# Reading a Nanobody Interface on a Phosphocarrier Protein

The target has only one histidine, and it sits on a helix beside a patch of small, greasy side chains. That makes it an unusual landmark: a ring that can stack against aromatic residues or take part in hydrogen bonds, next to alanines and isoleucines that offer only shape and oiliness.

The target is a phosphocarrier protein from an unclassified *Halanaerobium*, and the binder is a nanobody. All structures and binding outcomes here come from a prediction model; none has been measured in a laboratory.

Target sequence: MIEKKIKIKNNNFLRAHYVAEFVNKSISYKSNITIAFDKKEVNAKNIIEVMNLRLDIDNKIEIKASGEDEKTAVIELKAFVNDETKTTNN

Starting nanobody sequence: QVQLVESGGGLVQAGGSLRLSCAASGRISDYEIFGWFRQAPGKEREIVGAIFWFIGLPYYADSVRGRVTISRDYAQNTVYLQMNSLKPEDTAVYYCAALDLRNFFNLLRPEAYKYWGQGTQVTVSS

The predicted pose of the binder on its target:
Amino acid sequence: MIEKKIKIKNNNFLRAHYVAEFVNKSISYKSNITIAFDKKEVNAKNIIEVMNLRLDIDNKIEIKASGEDEKTAVIELKAFVNDETKTTNN
Amino acid sequence: QVQLVESGGGLVQAGGSLRLSCAASGRISDYEIFGWFRQAPGKEREIVGAIFWFIGLPYYADSVRGRVTISRDYAQNTVYLQMNSLKPEDTAVYYCAALDLRNFFNLLRPEAYKYWGQGTQVTVSS
């Protein structure tokens, strides 16, 4: 199991396109992937669970991955969340 | 403005499979989510699953998880519902519906969907 801590820098997780892209990317990995936030742990591959977190600026989360591609999954998902240049339509 | 037409319904024996199609016409944008709903006699309309048009990401209700697949053909403006291992309990009228992506928090609520097809009957015999 590998985990990374992230501080949310923008409001992208309130945007439906962004949440859907994040979840779709999470699904592409073989590992089990969870997001820990505010004493909750949700499946990063479940659009309903992720969108209901309502993640926003300054929220601190942990992305956890367990499986054969766990290292790649955490690195790439952290990069996805940290990509400040990414532009999406809502 | 989206117009939806379902097809592929019919009579099938328990354990069988059926593929429903939802042909969408009019202006389809990347802001659309397409939902599949069903309504059995005497019951309320319930979600079966949904798909985000722009990326092809599906969602499945727990009652059908593992037995259905939702996909879309971006070029043909069509959404599919593949149903396997059908049970008599799956007998219902199946509807295709469209939701504006900006209302995605209401994904599970039939009343949030603006455009609806006329429905196609699926009957599963024992």

Residues are numbered in order along each chain, not by an antibody numbering scheme. The histidine is His17 of the target. In the starting design, the binder's Tyr31 (in the CDR1 loop) and Phe54 (in CDR2) rest against it. Three more CDR2 residues, Phe52, Ile55 and Leu57, cover target Ala20 and its neighbours, while Tyr59 lies on Ile47 and Ile48. CDR3 supplies Leu101, Phe104, Phe105 and Leu107, which spread over target Ala16, Ile48, Met51 and Arg54.

Each design below is built on the running best, which at first is the starting nanobody.

## From Ala16 to Arg54, and Across to Ile48

In the computational model, does L101Y with F105E tighten or loosen the complex? Leu101 packs on target Ala16, and Phe105 lies against Met51 and Arg54. The pair loosens the predicted complex, so the starting design stays the running best. The model settles on no reliable placement for either new side chain. One plausible reason is that glutamate gives up the broad nonpolar ring that covered Met51.

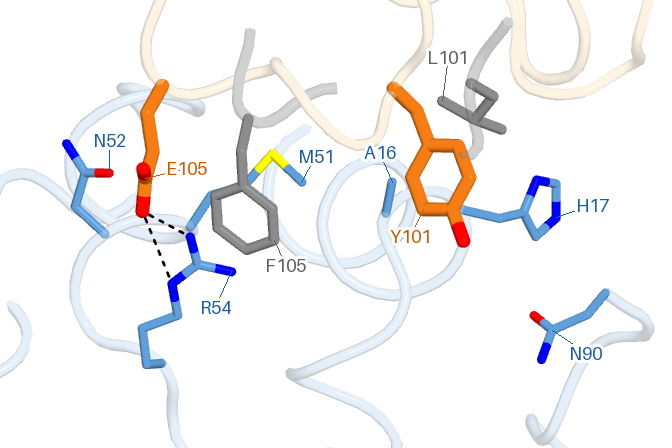
Close-up of L101Y and F105E, with the old side chains in gray, the new ones in orange and target residues including Ala16, Met51 and Arg54 in blue. These views use one predicted model apiece and draw its polar contacts as dashes; the discussion ignores those that don't recur across predictions.

Would you expect Y59L with L108Q to destabilise the complex? Tyr59 packs on target Ile47 and Ile48, and Leu108 grazes Ile48. Yes, the complex is predicted to be less stable, and neither mutation is kept. The new contacts can't be read with confidence. Glutamine's polar end is probably a poor match for an isoleucine, though the two mutations are not separated here.

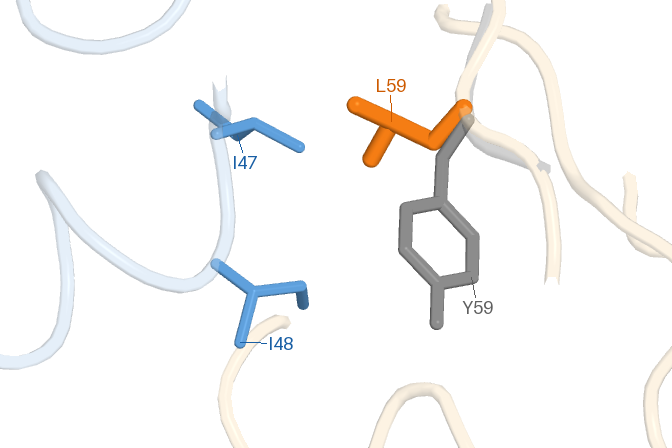
Close-up of Y59L, the variant laid onto the earlier design's pose, with target Ile47 and Ile48.

## His17 and the Ala20 Surface

Should you prioritize Y31I with L57I when choosing binders to make? Tyr31 packs on His17, while Leu57 sits among target Ala20, Val23 and Ile47. No: predicted binding falls, and the running best is unchanged. The model gives no trustworthy position for the two isoleucines. Losing the aromatic ring beside His17 may be part of the cost.

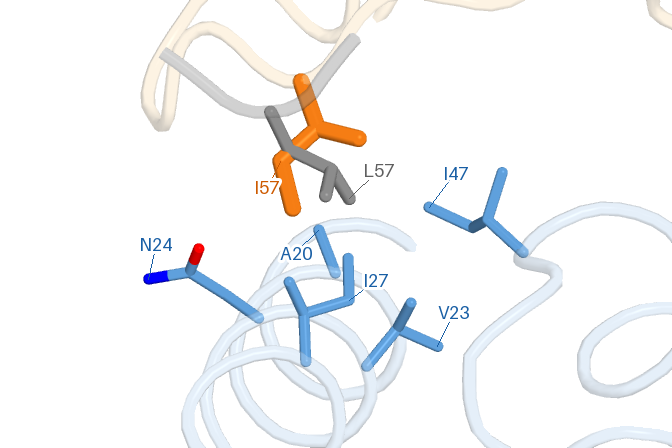
Close-up of L57I, with target Ala20, Val23 and Ile47 among the residues drawn.

Does Y59F with L101I tighten or loosen the modelled complex? Tyr59 covers Ile47 and Ile48, and Leu101 packs on Ala16. It loosens it, so both original residues stay. These are gentle swaps, one removing a hydroxyl and the other only moving a branch point. With the new placements uncertain, the contacts do not explain the predicted loss.

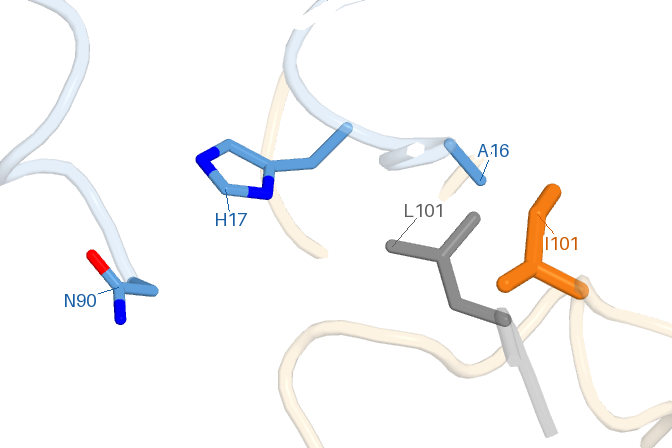
Close-up of L101I, with target Ala16 and His17 among the residues drawn.

## The CDR3 Side: Ile48, Met51 and Ala16

Would F105E with L107M be expected to destabilise the complex? Phe105 packs on target Met51 and Arg54, and Leu107 on Ile48. Yes, stability is predicted to drop, and the design is set aside. Neither new side chain lands in a dependable position. As glutamate is shorter than phenylalanine and lacks its ring, it probably covers Met51 less well, but the change at 107 could also contribute.

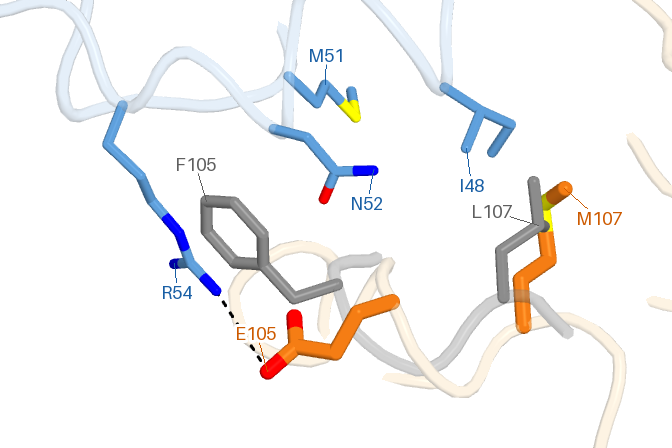
Close-up of F105E and L107M, with target Ile48, Met51 and Arg54 among the residues drawn.

Is I55L with F104Y worth prioritizing? Ile55 touches target Ala20, Glu21 and Asn24, and Phe104 packs on Ala16 and Met51. No, predicted binding falls, and the running best stands. The model is unsure where the new side chains go. Tyrosine would bring a hydroxyl to a mostly nonpolar spot, which may be unwelcome, though the leucine could be responsible instead.

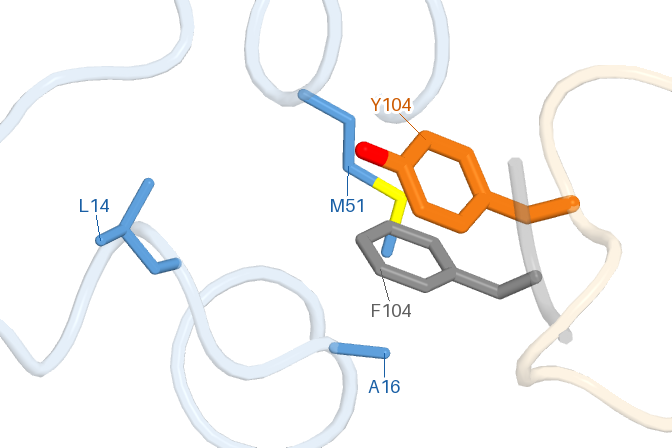
Close-up of F104Y, with target Leu14, Ala16 and Met51.

## CDR2 Beside His17

In the model, does F54V with F105Y tighten or loosen the complex? Phe54 packs on His17, and Phe105 on Met51 and Arg54. Neither: predicted binding is about the same, and the running best keeps both phenylalanines. Val54 makes no steady contact with the target, and Ile55 lets go of Asn24, but Tyr105 still covers Met51 and Arg54. Keeping an aromatic ring at 105 may help hold the balance.

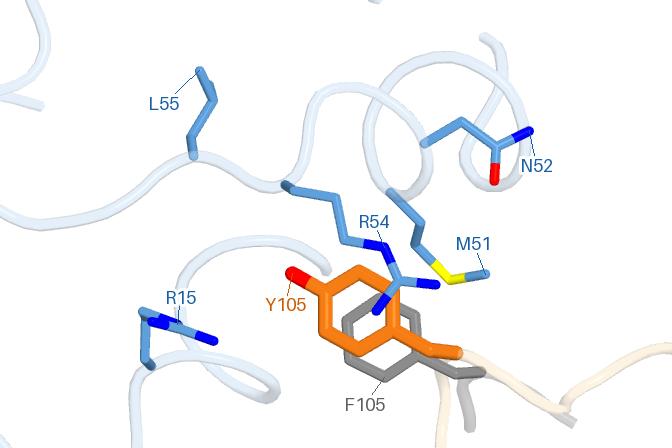
Close-up of F105Y, with target Met51 and Arg54 among the residues drawn.

Would you expect Y31H with F52P to destabilise the complex? Tyr31 lies on His17, and Phe52 packs on target Ala20 and Ile47. Yes, the complex is predicted to weaken, and neither mutation carries forward. No clear set of replacement contacts emerges. Proline is much smaller than phenylalanine and has no aromatic ring, so it likely leaves Ala20 and Ile47 less covered.

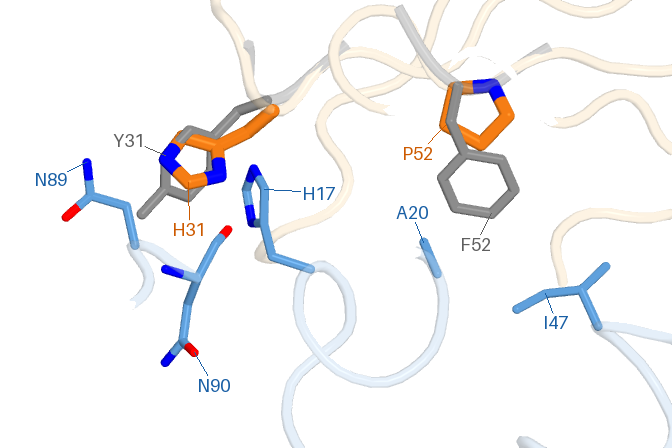
Close-up of Y31H and F52P, the variant laid onto the earlier design's pose, with target His17, Ala20 and Ile47 among the residues drawn.

Should Y31N with L57Y go near the top of the list? Tyr31 packs on His17, and Leu57 on Ala20, Val23 and Ile47. No, predicted binding falls, so the running best is still the starting design. Where the new residues settle is unclear. Asparagine is small, polar and ringless, which probably makes it a weaker partner for His17, but the tyrosine at 57 is just as open to blame.

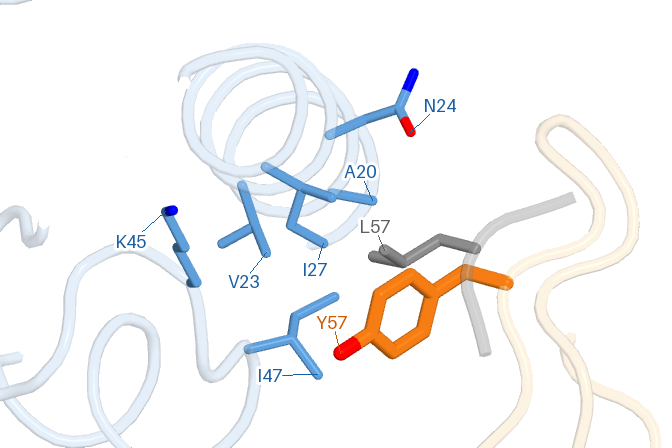
Close-up of L57Y, with target Ala20, Val23 and Ile47 among the residues drawn.

Does I55V, made alone, tighten or loosen the modelled complex? Ile55 touches target Ala20, Glu21 and Asn24. It tightens it by a large margin, and Val55 becomes part of the new running best. Val55 keeps Ala20 and Asn24 but drops Glu21. Around it, Phe52 reaches Ala16 and Leu107 reaches Met51, while Phe54 loses its packing on His17 and Leu101 its packing on Ala16. The slightly smaller side chain may let its neighbours resettle, yet this mixed exchange does not fully account for so large a predicted gain.

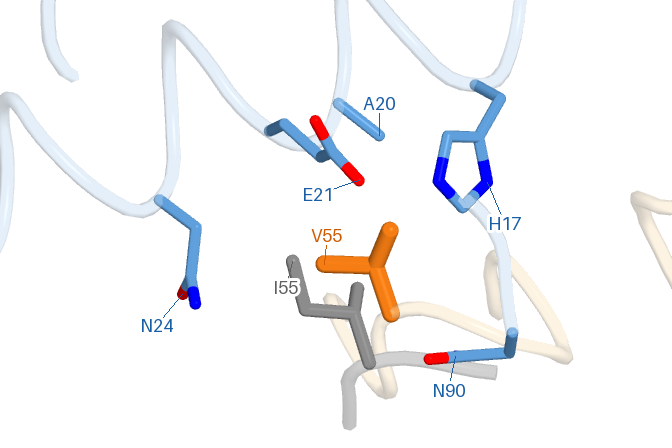
Close-up of I55V, with target His17, Ala20, Glu21 and Asn24 among the residues drawn.

Would F54A be expected to destabilise this new complex? Phe54 now only brushes His17. Yes, and strongly: the predicted loss is large, and Phe54 stays. The model finds no reliable pose for Ala54. Such a light contact gives little reason for so big a drop, so the cause remains open.

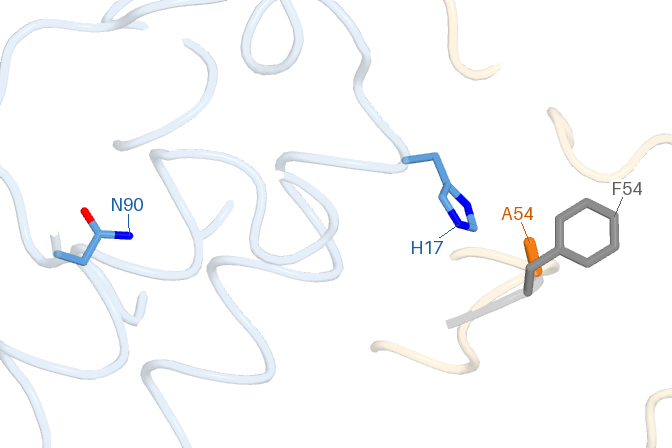
Close-up of F54A, with target His17 among the residues drawn.

## The Arg15 and Arg54 Edge

Is L101E with F105R worth prioritizing? Leu101 barely meets target Ala16, while Phe105 packs on Leu14, Met51 and Arg54. Yes, predicted binding improves, and both mutations join the running best. Glu101 forms a salt bridge with target Arg15 and hydrogen-bonds to the backbone of Ala16. Arg105 hydrogen-bonds to the backbone of Met51 and still packs on Met51 and Arg54, despite sitting near Arg54's like charge. The binder's Glu32 also gains contact with Ala16. The opposite charges of Glu101 and Arg15 offer a likely reason, though the two mutations are tested only together.

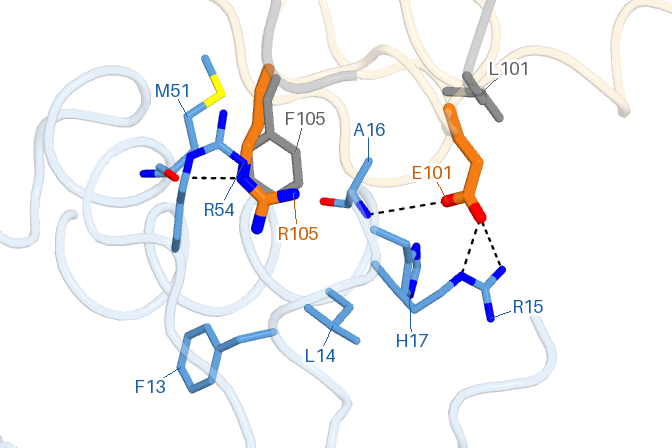
Close-up of L101E and F105R, with target Arg15, Ala16, Met51 and Arg54 among the residues drawn.

Does D30G with F54A tighten or loosen the complex in the model? Neither Asp30, in CDR1, nor Phe54 has a steady contact with the target in the running best. The pair tightens it, so Gly30 and Ala54 are carried forward. Gly30 still touches nothing, and Ala54 just grazes His17. The larger shifts are nearby: Tyr31 packs on His17 again, and Glu101 gains hydrogen bonds to both the backbone and the side chain of His17, while Glu32 leaves Ala16 and His17. Trimming two side chains may give the loops room to rearrange. F54A looked costly alone in an earlier background, so its effect appears to depend on its surroundings.

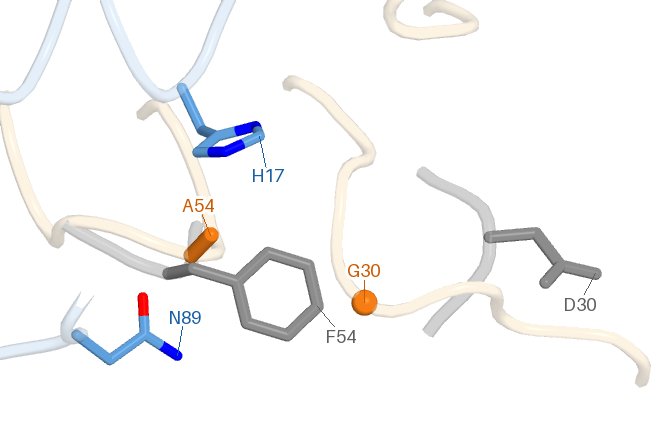
Close-up of D30G and F54A, with target His17 among the residues drawn.

## Behind the Contact Surface

Would you expect F34I to destabilise the complex? Phe34, in CDR1, has no steady contact with the target. Yes, the complex is predicted to be less stable, and Phe34 remains. Ile34 makes no target contact either, but Glu101 loses its hydrogen bonds to the backbones of Ala16 and His17. Phe34 may therefore matter indirectly, with its larger ring helping to support the loops that do touch the target.

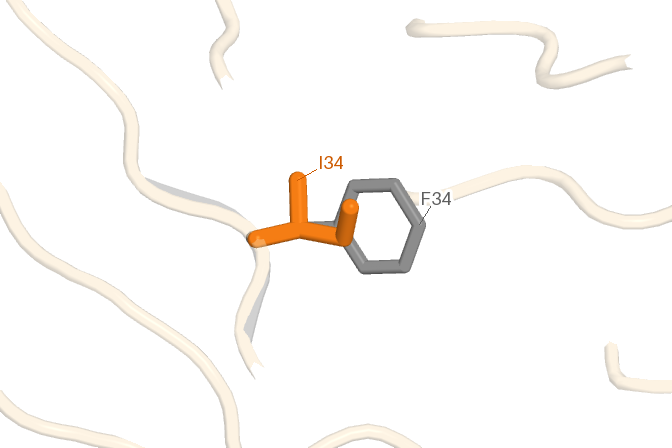
Close-up of F34I, where no target residue is close enough to be drawn.

## Around His17 and Met51 Again

Should Y31I with R105G be prioritized? Tyr31 packs on His17. Arg105 hydrogen-bonds to the Met51 backbone and packs on Arg54 despite the like charge. No, predicted binding falls sharply, and the running best holds. Ile31 loses its steady target contact, and Gly105 only skims Met51. Val55 also leaves His17, and Glu101 loses its bonds to the backbones of Ala16 and His17. New contacts from Glu32 to Ala16 and Leu107 to Ile48 do not make up for this. Glycine has no side chain with which to replace arginine's interactions, a likely part of the loss.

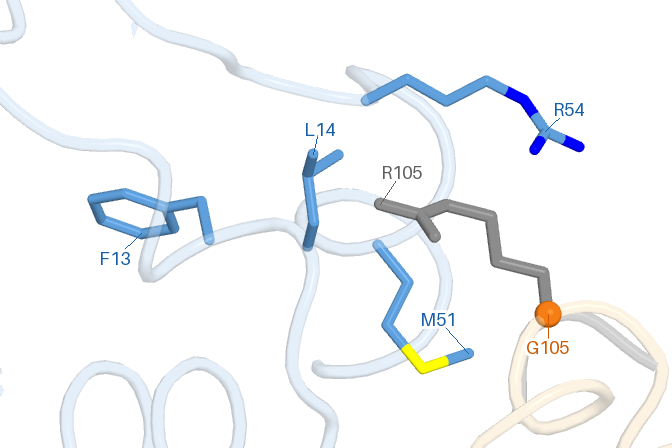
Close-up of R105G, with target Met51 and Arg54 among the residues drawn.

Does F104L with R105M tighten or loosen the modelled complex? Phe104 packs on target Arg15, Ala16, Val19 and Met51, beside Arg105 with its Met51 hydrogen bond and Arg54 packing. It loosens it greatly, and neither mutation is kept. Leu104 stays well buried against Leu14, Ala16, Met51 and Arg54, and Leu107 gains Ile48. However, Met105 barely meets Met51, and Glu101 loses its hydrogen bond to the His17 side chain. Methionine cannot supply arginine's charged, hydrogen-bonding end, which may explain some of the drop.

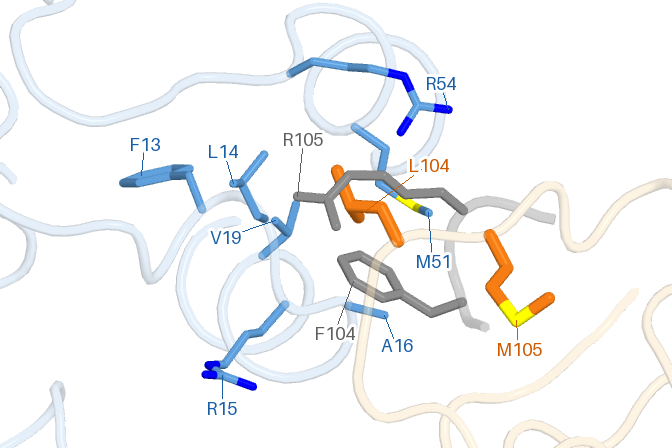
Close-up of F104L and R105M, the old binder laid onto the new pose, with target Arg15, Ala16, Met51 and Arg54 among the residues drawn.

## The Val23 and Asn24 Corner

Would L57K be expected to destabilise the complex? Leu57 packs on target Ala20, Val23, Asn24 and Ile47. Yes, by a large predicted margin, so leucine stays. Lys57 keeps all of those neighbours and even adds a hydrogen bond to Asn24. Elsewhere, Val55 loses Asn24, and Glu101 loses its packing on Ala16 and its bond to the His17 backbone. Placing a positive charge among nonpolar side chains probably costs more than the extra hydrogen bond returns.

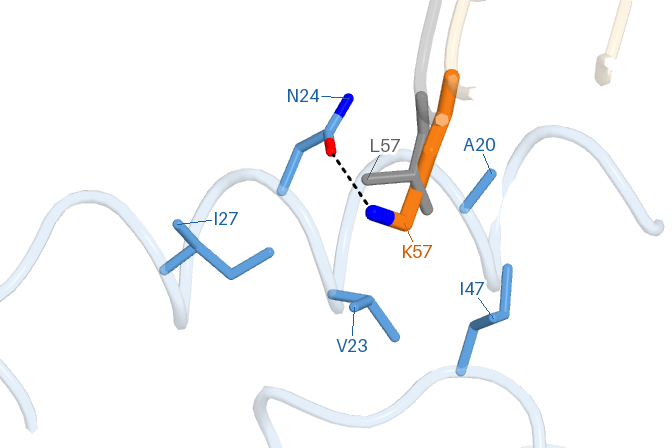
Close-up of L57K, with target Ala20, Val23, Asn24 and Ile47 among the residues drawn.

## Loop Neighbours Near Ala16

Is there a reason to prioritize E32P with N106Q? Neither Glu32, in CDR1, nor Asn106, in CDR3, has a steady target contact. No particular reason: predicted binding is about the same, and the running best keeps its original residues. Pro32 packs on Ala16, Arg105 gains Met51 and Leu107 gains Ile48. Against that, Tyr31 leaves His17, and Glu101 gives up its packing on Ala16 and its bond to the His17 backbone. These gains and losses plausibly offset one another.

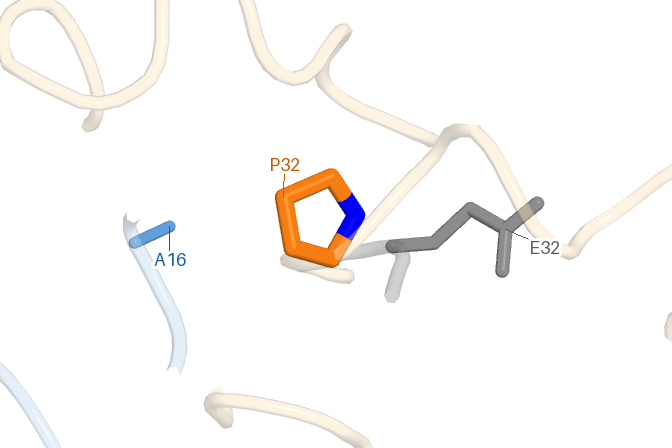
Close-up of E32P, with target Ala16.

## The Best Design

The overall best is therefore the design reached with D30G and F54A, which also carries I55V, L101E and F105R. It is predicted to bind far better than the starting nanobody, and the model is confident of its interface.

Final nanobody sequence: QVQLVESGGGLVQAGGSLRLSCAASGRISGYEIFGWFRQAPGKEREIVGAIFWAVGLPYYADSVRGRVTISRDYAQNTVYLQMNSLKPEDTAVYYCAALDERNFRNLLRPEAYKYWGQGTQVTVSS

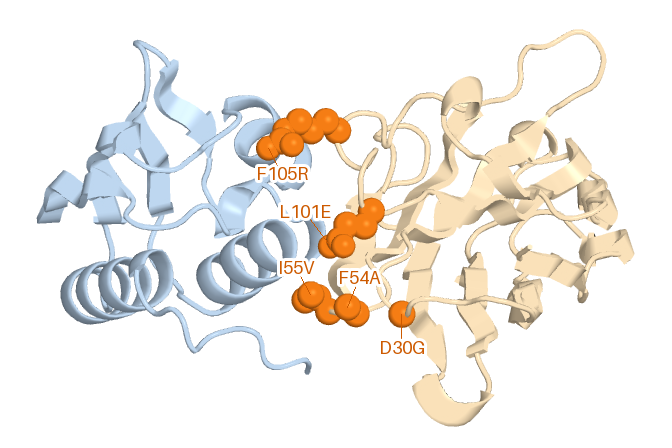
The whole final complex, with the target in pale blue, the binder in pale orange and the side chains that differ from the start shown as orange spheres.

## What This Target Wants From a Binder

The predictions favor a greasy CDR2 surface over target Ala20 and Ile47. Position 57 has the clearest lesson: leucine suits it, and lysine alone is predicted to be very costly. Isoleucine and tyrosine also fare worse there, though only alongside changes at Tyr31. At 55, valine alone is strongly favored over isoleucine. Phe52 and Tyr59 are best kept, with the caution that their replacements are tested only in pairs.

Beside His17, the predictions favor Tyr31. Isoleucine, histidine and asparagine all appear in weaker designs, but always with a second mutation, and one design loses this contact without a predicted penalty. Position 54 depends on context: alanine looks poor alone in one background, yet belongs to a favorable pair in another.

In CDR3, the favored pattern mixes grease with well-placed charge. Phe104 should stay large, aromatic and nonpolar, while Leu107 and Leu108 suit the area around Ile48 and Met51. Glu101 can engage Arg15, His17 and the helix backbone, and Arg105 can reach the backbone of Met51. That pair arrives together, so its credit is shared. At 105, glutamate, glycine and methionine all appear in weaker designs, again with partners, while tyrosine appears in one that merely holds level.

Finally, the predictions advise against treating residues without target contacts as free to change. Replacing Phe34 alone weakens the modelled complex, whereas changing Glu32 and Asn106 together makes little difference. What to avoid, then, is a charge in the Leu57 pocket, a lost ring at Phe34, and a short or uncharged side chain in place of Arg105 unless its partners are tested too.